# Mutations in a minibinder against excinuclease ABC subunit C

The target was excinuclease ABC subunit C from the Bacteroidota/Chlorobiota group, possibly a single domain of it.

Target sequence: MNYFTYIIQSESTEKLYIGQTNNIQNRLLQHNSDISLSTKNKGPWKILFVKGFESRTEAILPEKKLKAFKNKQRILRWIELNSP

Starting binder: DPFSDKKLLKAIRKVLKKFGLGSFFKKFEKLLKLLQKSKDVKTVKKFADKLFKALKKQIKKMKLSKKDRKKLRRVVVNMENIFELKKIMKQSQQ

Predicted complex (target, then binder):
């Protein structure tokens, strides 16, 4: 699995971020940077959901669907139903 | 490699030890090793959540500057994310 759809949540604002990446460890580090654990405006970001796929096309579809919800509670319910 | 994020783990250890929280890092390391070995990932997750809750509770009791409290909060989130990502990667290989 080379591609990932993920949902993270700000601990300070509770805002959700939905993304797709081919390097989930590096992407999470960027969101929560850095070696000094720096404070971006809305960090820190906690993982709520990560799923791997074999292709970027497969990873983009759930990302687009989740972004189209435009509703935090619908996204949170989707995570509940799609998590093992 | 169960600790592919060695630089991040070293940074977390350094910060926790600086604030007298080294015992929490030792327990976290044990949980990561247990996660690697265990077939019962859900039970290991429950132990990890208990550890993180206890660490957060201890940090709340400490008299800390705003800067240091923010730094420790970020350390805890990084620990939670490391655990969660390793859990997910292990489960996806099954």
């Amino acid at each position: 699995m080379n591609y990932f759809t993920y949902i993270i949540q700000s601990e300070s604002t509770e805002k959700l971020y939905i993304g797709q990446t081919n390097n989930i460890q590096n992407r999470l580090l960027q969101h929560n940077s850095d070696i000094s654990l720096s404070t971006k405006n809305k960090g820190p970001w906690k993982i709520l959901f990560v799923k791997g796929f074999e292709s970027r096309t497969e990873a983009i579809l759930p990302e687009k669907k989740l972004k189209a919800f435009k509703n935090k509670q619908r996204i949170l319910r989707w995570i509940e139903l799609n998590s093992p | 490699d169960p600790f592919s994020d060695k630089k991040l783990l070293k940074a977390i250890r350094k910060v926790l030890k600086k604030f007298g929280l080294g015992s929490f890092f030792k327990k976290f390391e044990k949980l990561l090793k247990l996660l690697q070995k265990s077939k019962d990932v859900k039970t290991v997750k429950k132990f990890a959540d208990k550890l993180f809750k206890a660490l957060k509770k201890q940090i709340k009791k400490m008299k800390l500057s705003k800067k240091d409290r923010k730094k420790l909060r970020r350390v805890v989130v990084n620990m939670e994310n490391i655990f969660e990502l390793k859990k997910i990667m292990k489960q996806s290989q099954q």

All structures and binding changes described here were computed predictions, not measurements.

## Glu29 to Lys and Ile88 to Tyr

Mutating binder Glu29 to Lys and Ile88 to Tyr left predicted binding about the same, so the starting design remained the template, the best design so far. Ile88 had rested against target Val50. The longer tyrosine also reached target Lys51 and hydrogen-bonded to the Gly52 backbone, without evident benefit. Binder position 29 had no lasting target contact.

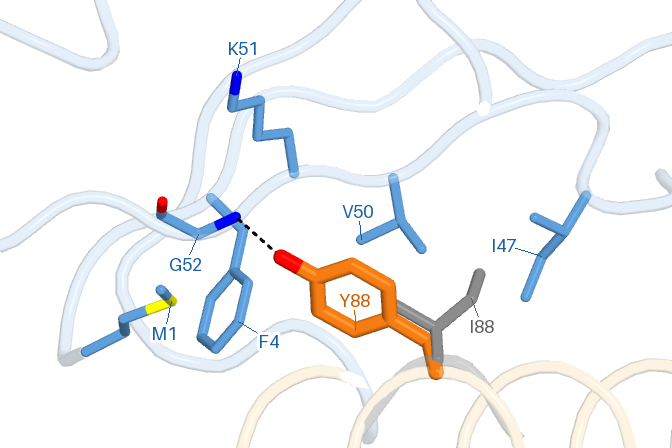
Ile88 to Tyr near target Val50, Lys51 and Gly52, with the old side chain gray, the new one orange and target residues blue. Throughout, dashed lines are the polar contacts of just the one model drawn; the discussion ignores those that don't recur across predictions.

## Leu8 to Thr and Ser23 to Leu

Leu8 to Thr with Ser23 to Leu made little predicted difference and was not kept. Neither position engaged the target steadily, before or after. Elsewhere, binder Glu80 settled against target Lys46, while binder Arg74 left target Gly43.

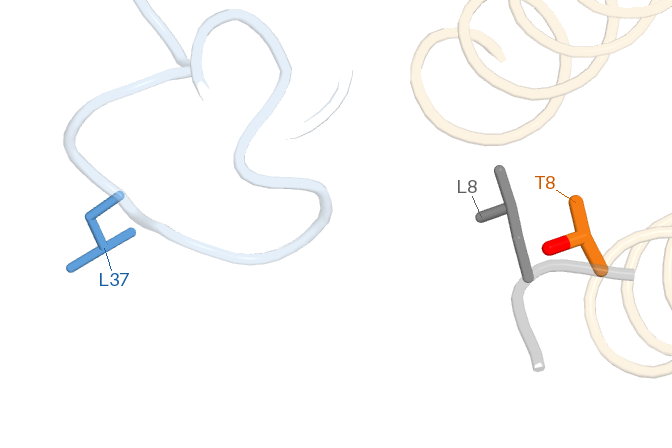
Leu8 to Thr, with target Leu37.

## Val75 to Pro and Leu85 to Ile

The modelled interaction held steady with Val75 to Pro and Leu85 to Ile, and the template stayed. Leu85 had touched target Ile24, Gln25, Leu28 and Ile47; the differently branched isoleucine retained Gln25 and Ile47. Proline lost a faint contact with target Leu37. New contacts elsewhere, including binder Phe3 with target Leu29, may have compensated.

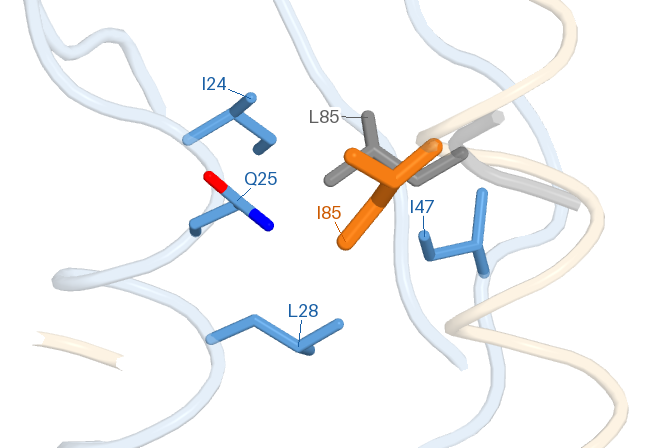
Leu85 to Ile among target Ile24, Gln25, Leu28 and Ile47.

## Lys70 to Trp and Arg74 to Ile

Lys70 to Trp and Arg74 to Ile gave a predicted gain, and this variant became the template. Lys70 had only grazed target Thr39, whereas tryptophan lay against the target loop at Gly43 and Pro44. Arg74 had touched both loop residues, and isoleucine kept Pro44. A flat aromatic ring suits exposed glycine backbone and a proline ring, a plausible explanation, although neither mutation was tested alone.

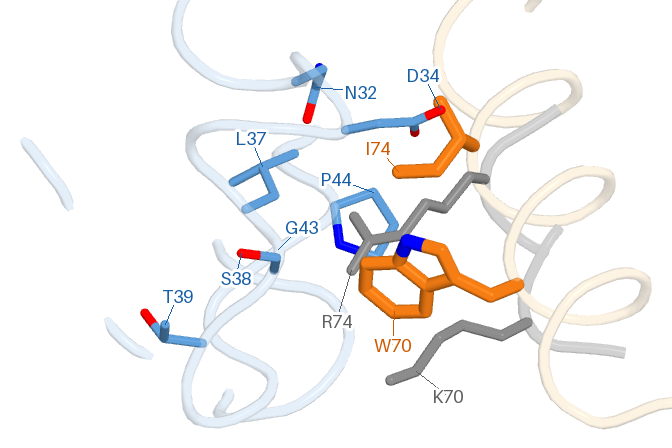
Lys70 to Trp and Arg74 to Ile near target Asn32, Thr39, Gly43 and Pro44.

## Val77 to Met and Asn78 to Gly

A large predicted loss followed Val77 to Met with Asn78 to Gly, and both were dropped. Val77 had sat against target Pro44, and Asn78 had brushed target Leu29 and Asn32. The variant could not be placed reliably on the target. Methionine may have crowded the interface, or glycine may have loosened the binder's fourth helix.

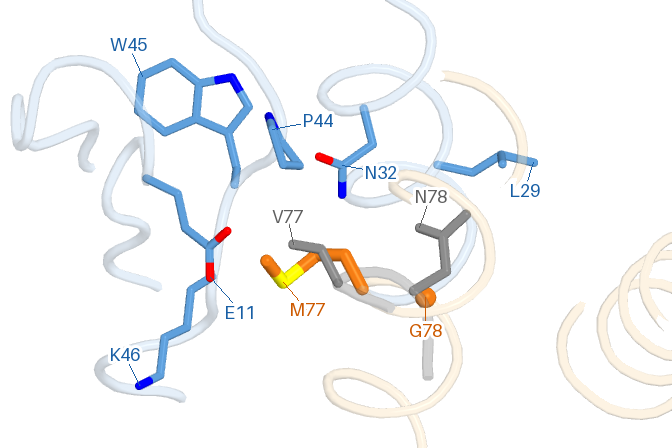
Val77 to Met and Asn78 to Gly, with target Leu29, Asn32, Pro44 and Lys46.

## Leu8 to Thr and Ile88 to Tyr

Together, Leu8 to Thr and Ile88 to Tyr were predicted to strengthen binding, and both were carried forward. Threonine preserved leucine's contact with target Leu29. Tyrosine again extended from target Val50 to Lys51 and hydrogen-bonded to the Gly52 backbone, making it the likelier contributor. Each mutation had earlier appeared in a neutral pair, so the benefit may have depended on the surrounding sequence.

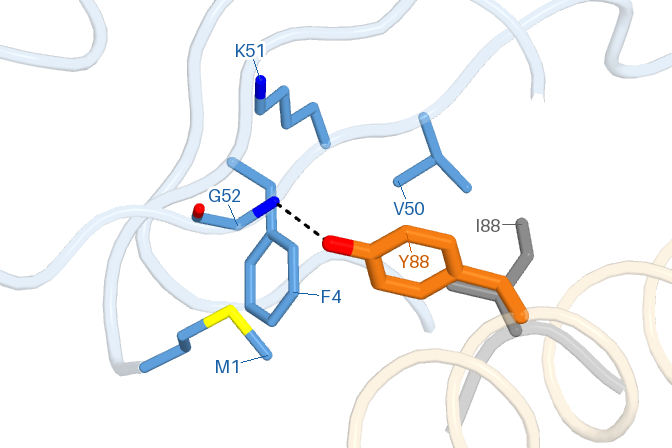
Ile88 to Tyr beside target Val50, Lys51 and Gly52.

## Trp70 to Lys and Tyr88 to Ile

Reverting Trp70 to Lys and Tyr88 to Ile made the modelled interaction much weaker, and the template was retained. Lysine gave up target Gly43 and Pro44. Isoleucine held target Val50 but lost Lys51 and the Gly52 hydrogen bond. This suggested that at least one of the aromatic residues mattered, without separating their contributions.

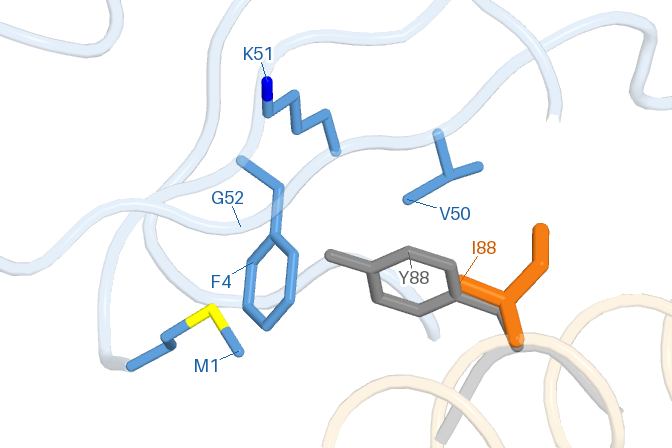
Tyr88 to Ile beside target Val50, Lys51 and Gly52.

## Phe3 to Trp and Ile74 to Thr

Phe3 to Trp with Ile74 to Thr was about neutral in the prediction and was not adopted. Tryptophan exchanged target Phe4 and Ile24 for Gln25, while threonine only skimmed target Asn32 and Pro44, where isoleucine had fitted closely. A new hydrogen bond from binder Asn78 to target Asn32 may have offset the looser packing.

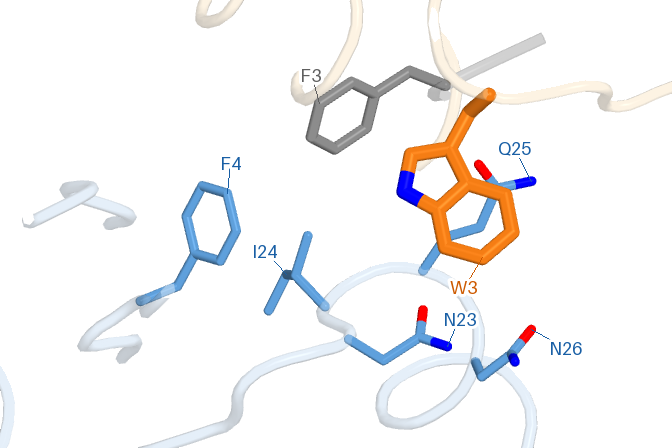
Phe3 to Trp near target Phe4, Ile24 and Gln25.

## Trp70 to His and Tyr88 to Trp

Trp70 to His and Tyr88 to Trp brought a predicted loss and were discarded. The smaller histidine left target Gly43 and Pro44 and merely brushed Asp34. Trp88 spread further, onto target Met1 and Phe4, and hydrogen-bonded to the backbone of Val50 instead of Gly52. Either this wider coverage could not repay the lost loop packing, or tyrosine was the better fit.

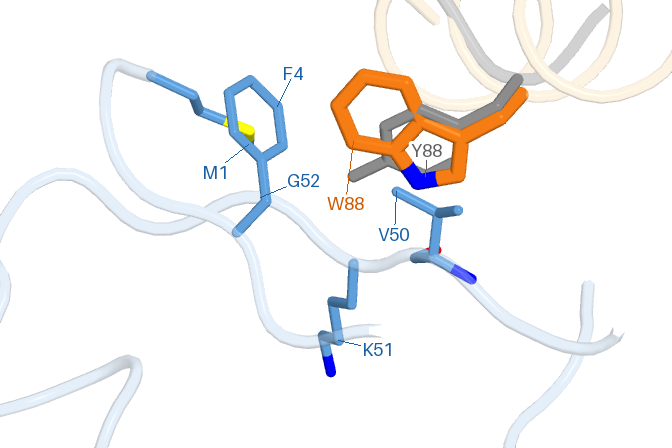
Tyr88 to Trp with target Met1, Phe4, Val50, Lys51 and Gly52.

## Ser4 to Asp and Val15 to Pro

The modelled interaction got stronger with Ser4 to Asp and Val15 to Pro, which entered the template. Neither original residue had a lasting target contact; afterwards, aspartate just grazed target Gln25. Binder Pro2 gained target Phe4, while target Lys46 lost both a like-charged neighbour, binder Lys56, and its salt bridge to binder Glu80. These mixed shifts did not clearly explain the gain.

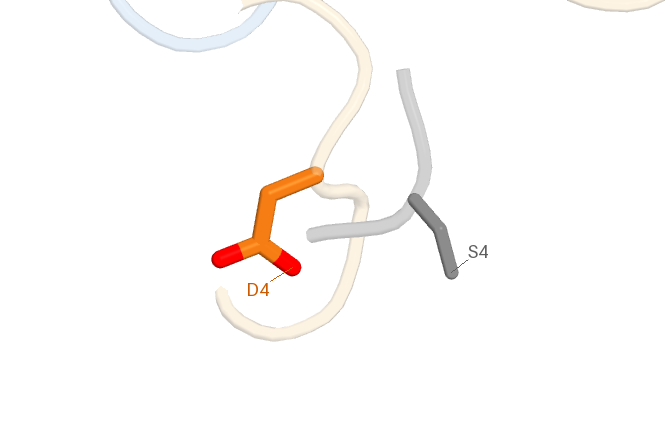
Ser4 to Asp, with the old binder superimposed on the new pose.

## Arg73 to Tyr and Leu85 to Tyr

Arg73 to Tyr with Leu85 to Tyr was predicted to weaken binding sharply and was set aside. At position 73, a salt bridge with target Glu11 became a hydrogen bond. Tyr85 kept target Ile24 and Gln25 and gained Phe4, but lost Leu28, Ile47 and Val50. The missing charge, a poor fit of the rigid ring in that hydrophobic patch, or both could have been responsible.

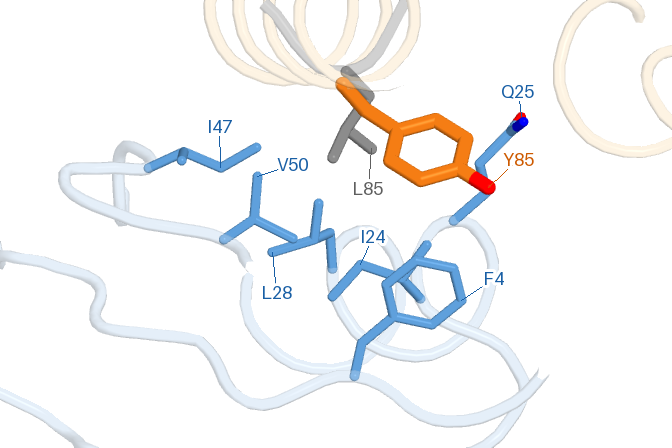
Leu85 to Tyr among target Phe4, Ile24, Gln25, Leu28, Ile47 and Val50.

## Leu55 to Ser and Ile82 to Leu

Leu55 to Ser and Ile82 to Leu produced a predicted gain and a new template. Position 55 stayed off the interface, and position 82 still only brushed target Gln25, so the effect was probably indirect. Binder Phe3 now leaned on that glutamine, binder Asp5 hydrogen-bonded to it, and binder Glu80 recovered its salt bridge with target Lys46.

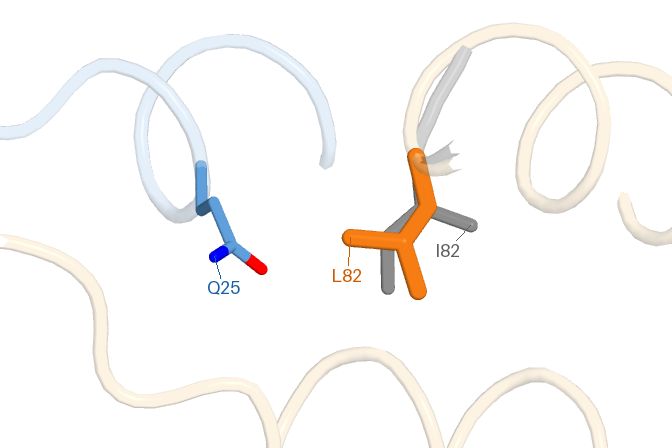
Ile82 to Leu beside target Gln25.

## Arg73 to Gln and Asn81 to Met

With Arg73 to Gln and Asn81 to Met, the modelled interaction became far weaker, and neither was kept. No trustworthy bound arrangement emerged. In the template, Arg73 had paired with target Glu11, and Asn81 had hydrogen-bonded to the target backbone at Trp45 and Ile47. Glutamine lacks the charge and methionine lacks the amide, so either could have undermined the interface.

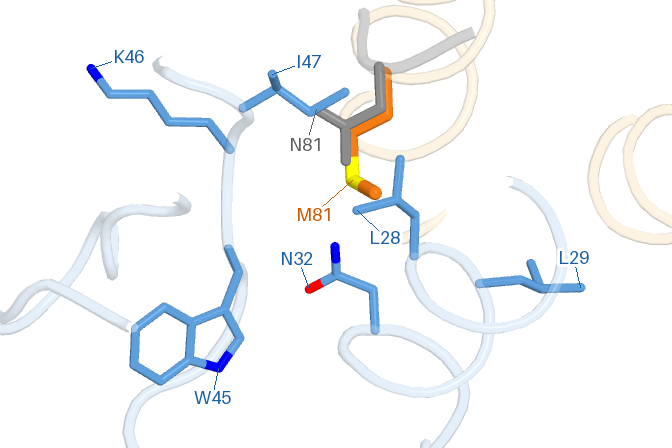
Asn81 to Met, with target Leu28, Trp45, Lys46 and Ile47.

## Lys56 to Glu and Leu85 to Asn

Lys56 to Glu and Leu85 to Asn led to a large predicted loss, leaving the template unchanged. The variant had no dependable placement on the target. Glutamate might have relieved repulsion from target Lys46, but asparagine replaced a leucine nestled among target Ile24, Leu28, Ile47 and Val50. A polar amide facing this nonpolar surface was the likelier cause.

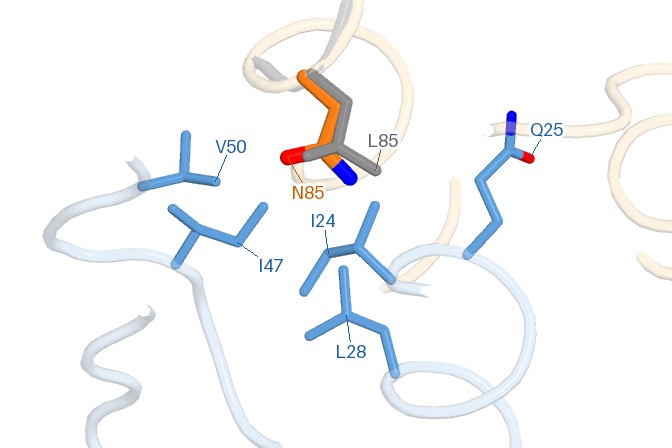
Leu85 to Asn, with the variant overlaid on the template's pose, near target Ile24, Leu28, Ile47 and Val50.

## Lys30 to Ala and Ser92 to Ile

Predicted binding hardly moved with Lys30 to Ala and Ser92 to Ile, so the template stood. Position 30 stayed clear of the target. Isoleucine turned serine's glancing contact with target Met1 into closer packing, but covering this terminal residue apparently offered little.

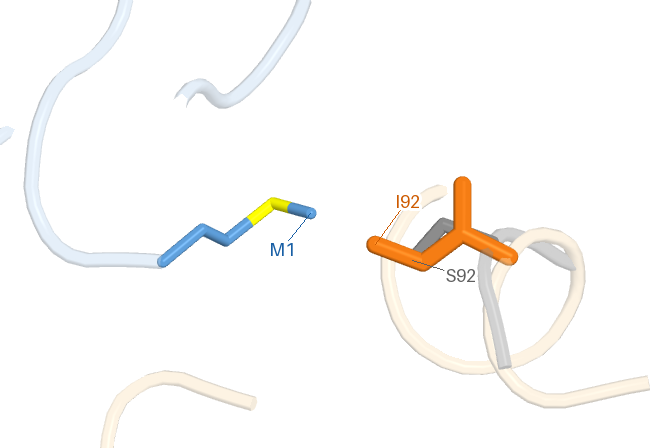
Ser92 to Ile beside target Met1.

## Ile74 to Ala and Glu84 to Ala

Trimming Ile74 to Ala and Glu84 to Ala gave no clear predicted change and was not carried forward. Position 74 loosened its contact with target Asn32, which gained a hydrogen bond from binder Asn78. Position 84 only grazed target Ile47 either way. Neither larger side chain seemed essential.

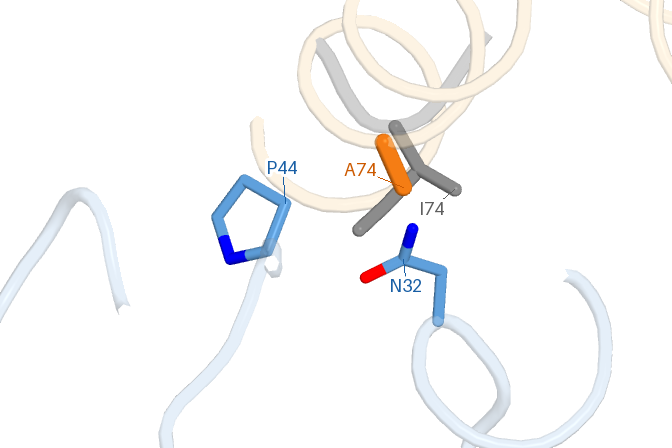
Ile74 to Ala near target Asn32 and Pro44.

## Asp1 to Ser and Leu64 to Val

Asp1 to Ser and Leu64 to Val left the modelled interaction much as it was, and the template stayed. Both positions lay in binder loops without persistent target contacts, before or after, consistent with the neutral result.

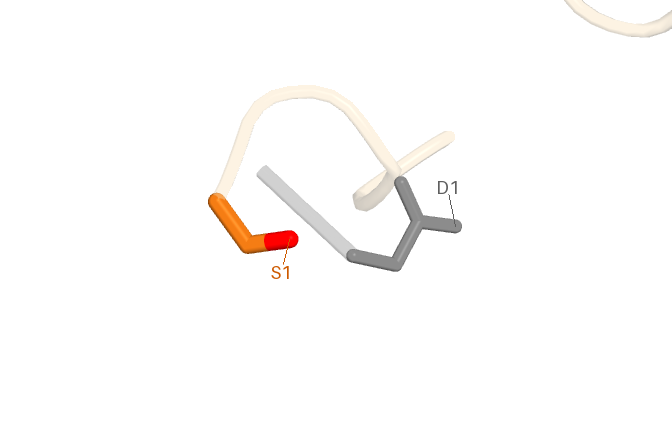
Asp1 to Ser, with the old binder superimposed on the new pose.

## Phe3 to Lys and Val77 to Thr

Neither a predicted gain nor a loss came from Phe3 to Lys with Val77 to Thr, and the pair was not adopted. Lysine shed the contacts with target Phe4, Ile24 and Gln25, though binder Met89 and Asp4 picked up part of that surface. Threonine, similar in shape to valine, stayed against target Pro44 and Lys46 and added a hydrogen bond to Glu11.

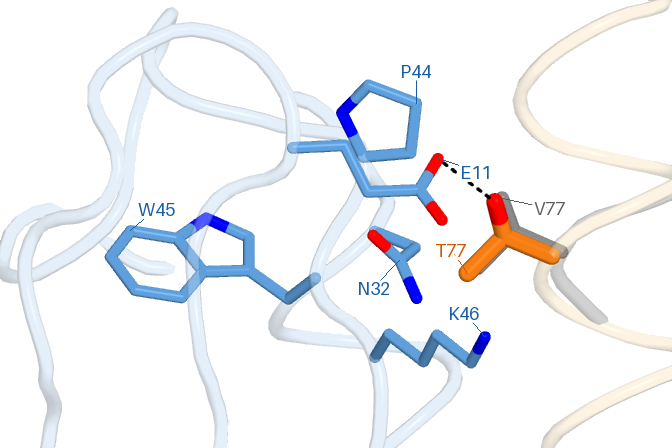
Val77 to Thr near target Glu11, Pro44 and Lys46.

## Ile74 to Lys and Tyr88 to Ile

Ile74 to Lys and Tyr88 to Ile were predicted to weaken binding and were dropped. Lysine traded packing against target Asn32 for a salt bridge with Asp34. Ile88 kept target Val50 but lost Met1, Lys51 and the Gly52 hydrogen bond. Since position 74 had tolerated threonine and alanine, removing tyrosine was the more probable cause, although binder Phe3 and Asp5 also lost contacts.

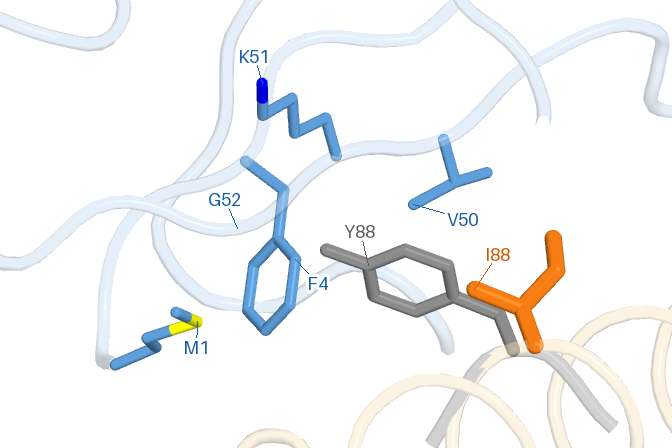
Tyr88 to Ile with target Met1, Val50, Lys51 and Gly52.

## The resulting design

The best design was the template established by Leu55 to Ser and Ile82 to Leu. It also carried Ser4 to Asp, Leu8 to Thr, Val15 to Pro, Lys70 to Trp, Arg74 to Ile and Ile88 to Tyr. It showed a large predicted gain over the start, with a confidently modelled interface.

Final binder: DPFDDKKTLKAIRKPLKKFGLGSFFKKFEKLLKLLQKSKDVKTVKKFADKLFKASKKQIKKMKLSKKDRWKLRIVVVNMENLFELKKYMKQSQQ

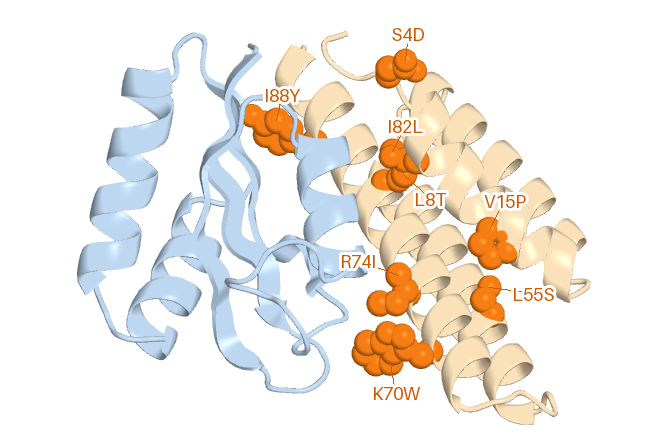
The whole complex, with the target pale blue, the binder pale orange and side chains that differ from the start as orange spheres.

## What this target wants from a binder

The predictions favored an interface carried by the binder's fourth helix, though paired mutations left each residue's role an inference. At its centre, Asn81 supplied an amide for the backbone of target Trp45 and Ile47, and Leu85 supplied an aliphatic side chain for the patch around target Ile24, Leu28, Ile47 and Val50. Isoleucine was tolerated there. A compact valine or threonine suited binder position 77, against target Pro44.

Aromatic residues were favored on either side: Trp70 over target Gly43 and Pro44, and Tyr88 across target Val50 and Lys51, hydrogen-bonded to Gly52. Binder Arg73 and Glu80 complemented the charges of target Glu11 and Lys46, while binder Asp5, Lys7 and Thr8 added hydrogen bonds to target Gln25 and Asn26. Binder positions 3, 74, 84 and 92 were more forgiving.

The predictions disfavored variants that replaced Trp70 or Tyr88, put asparagine or tyrosine at 85, removed the Arg73 charge together with the Asn81 amide, or combined methionine at 77 with glycine at 78. They favored preserving this central fit and its backbone hydrogen bonds over simply adding contacts at the edge.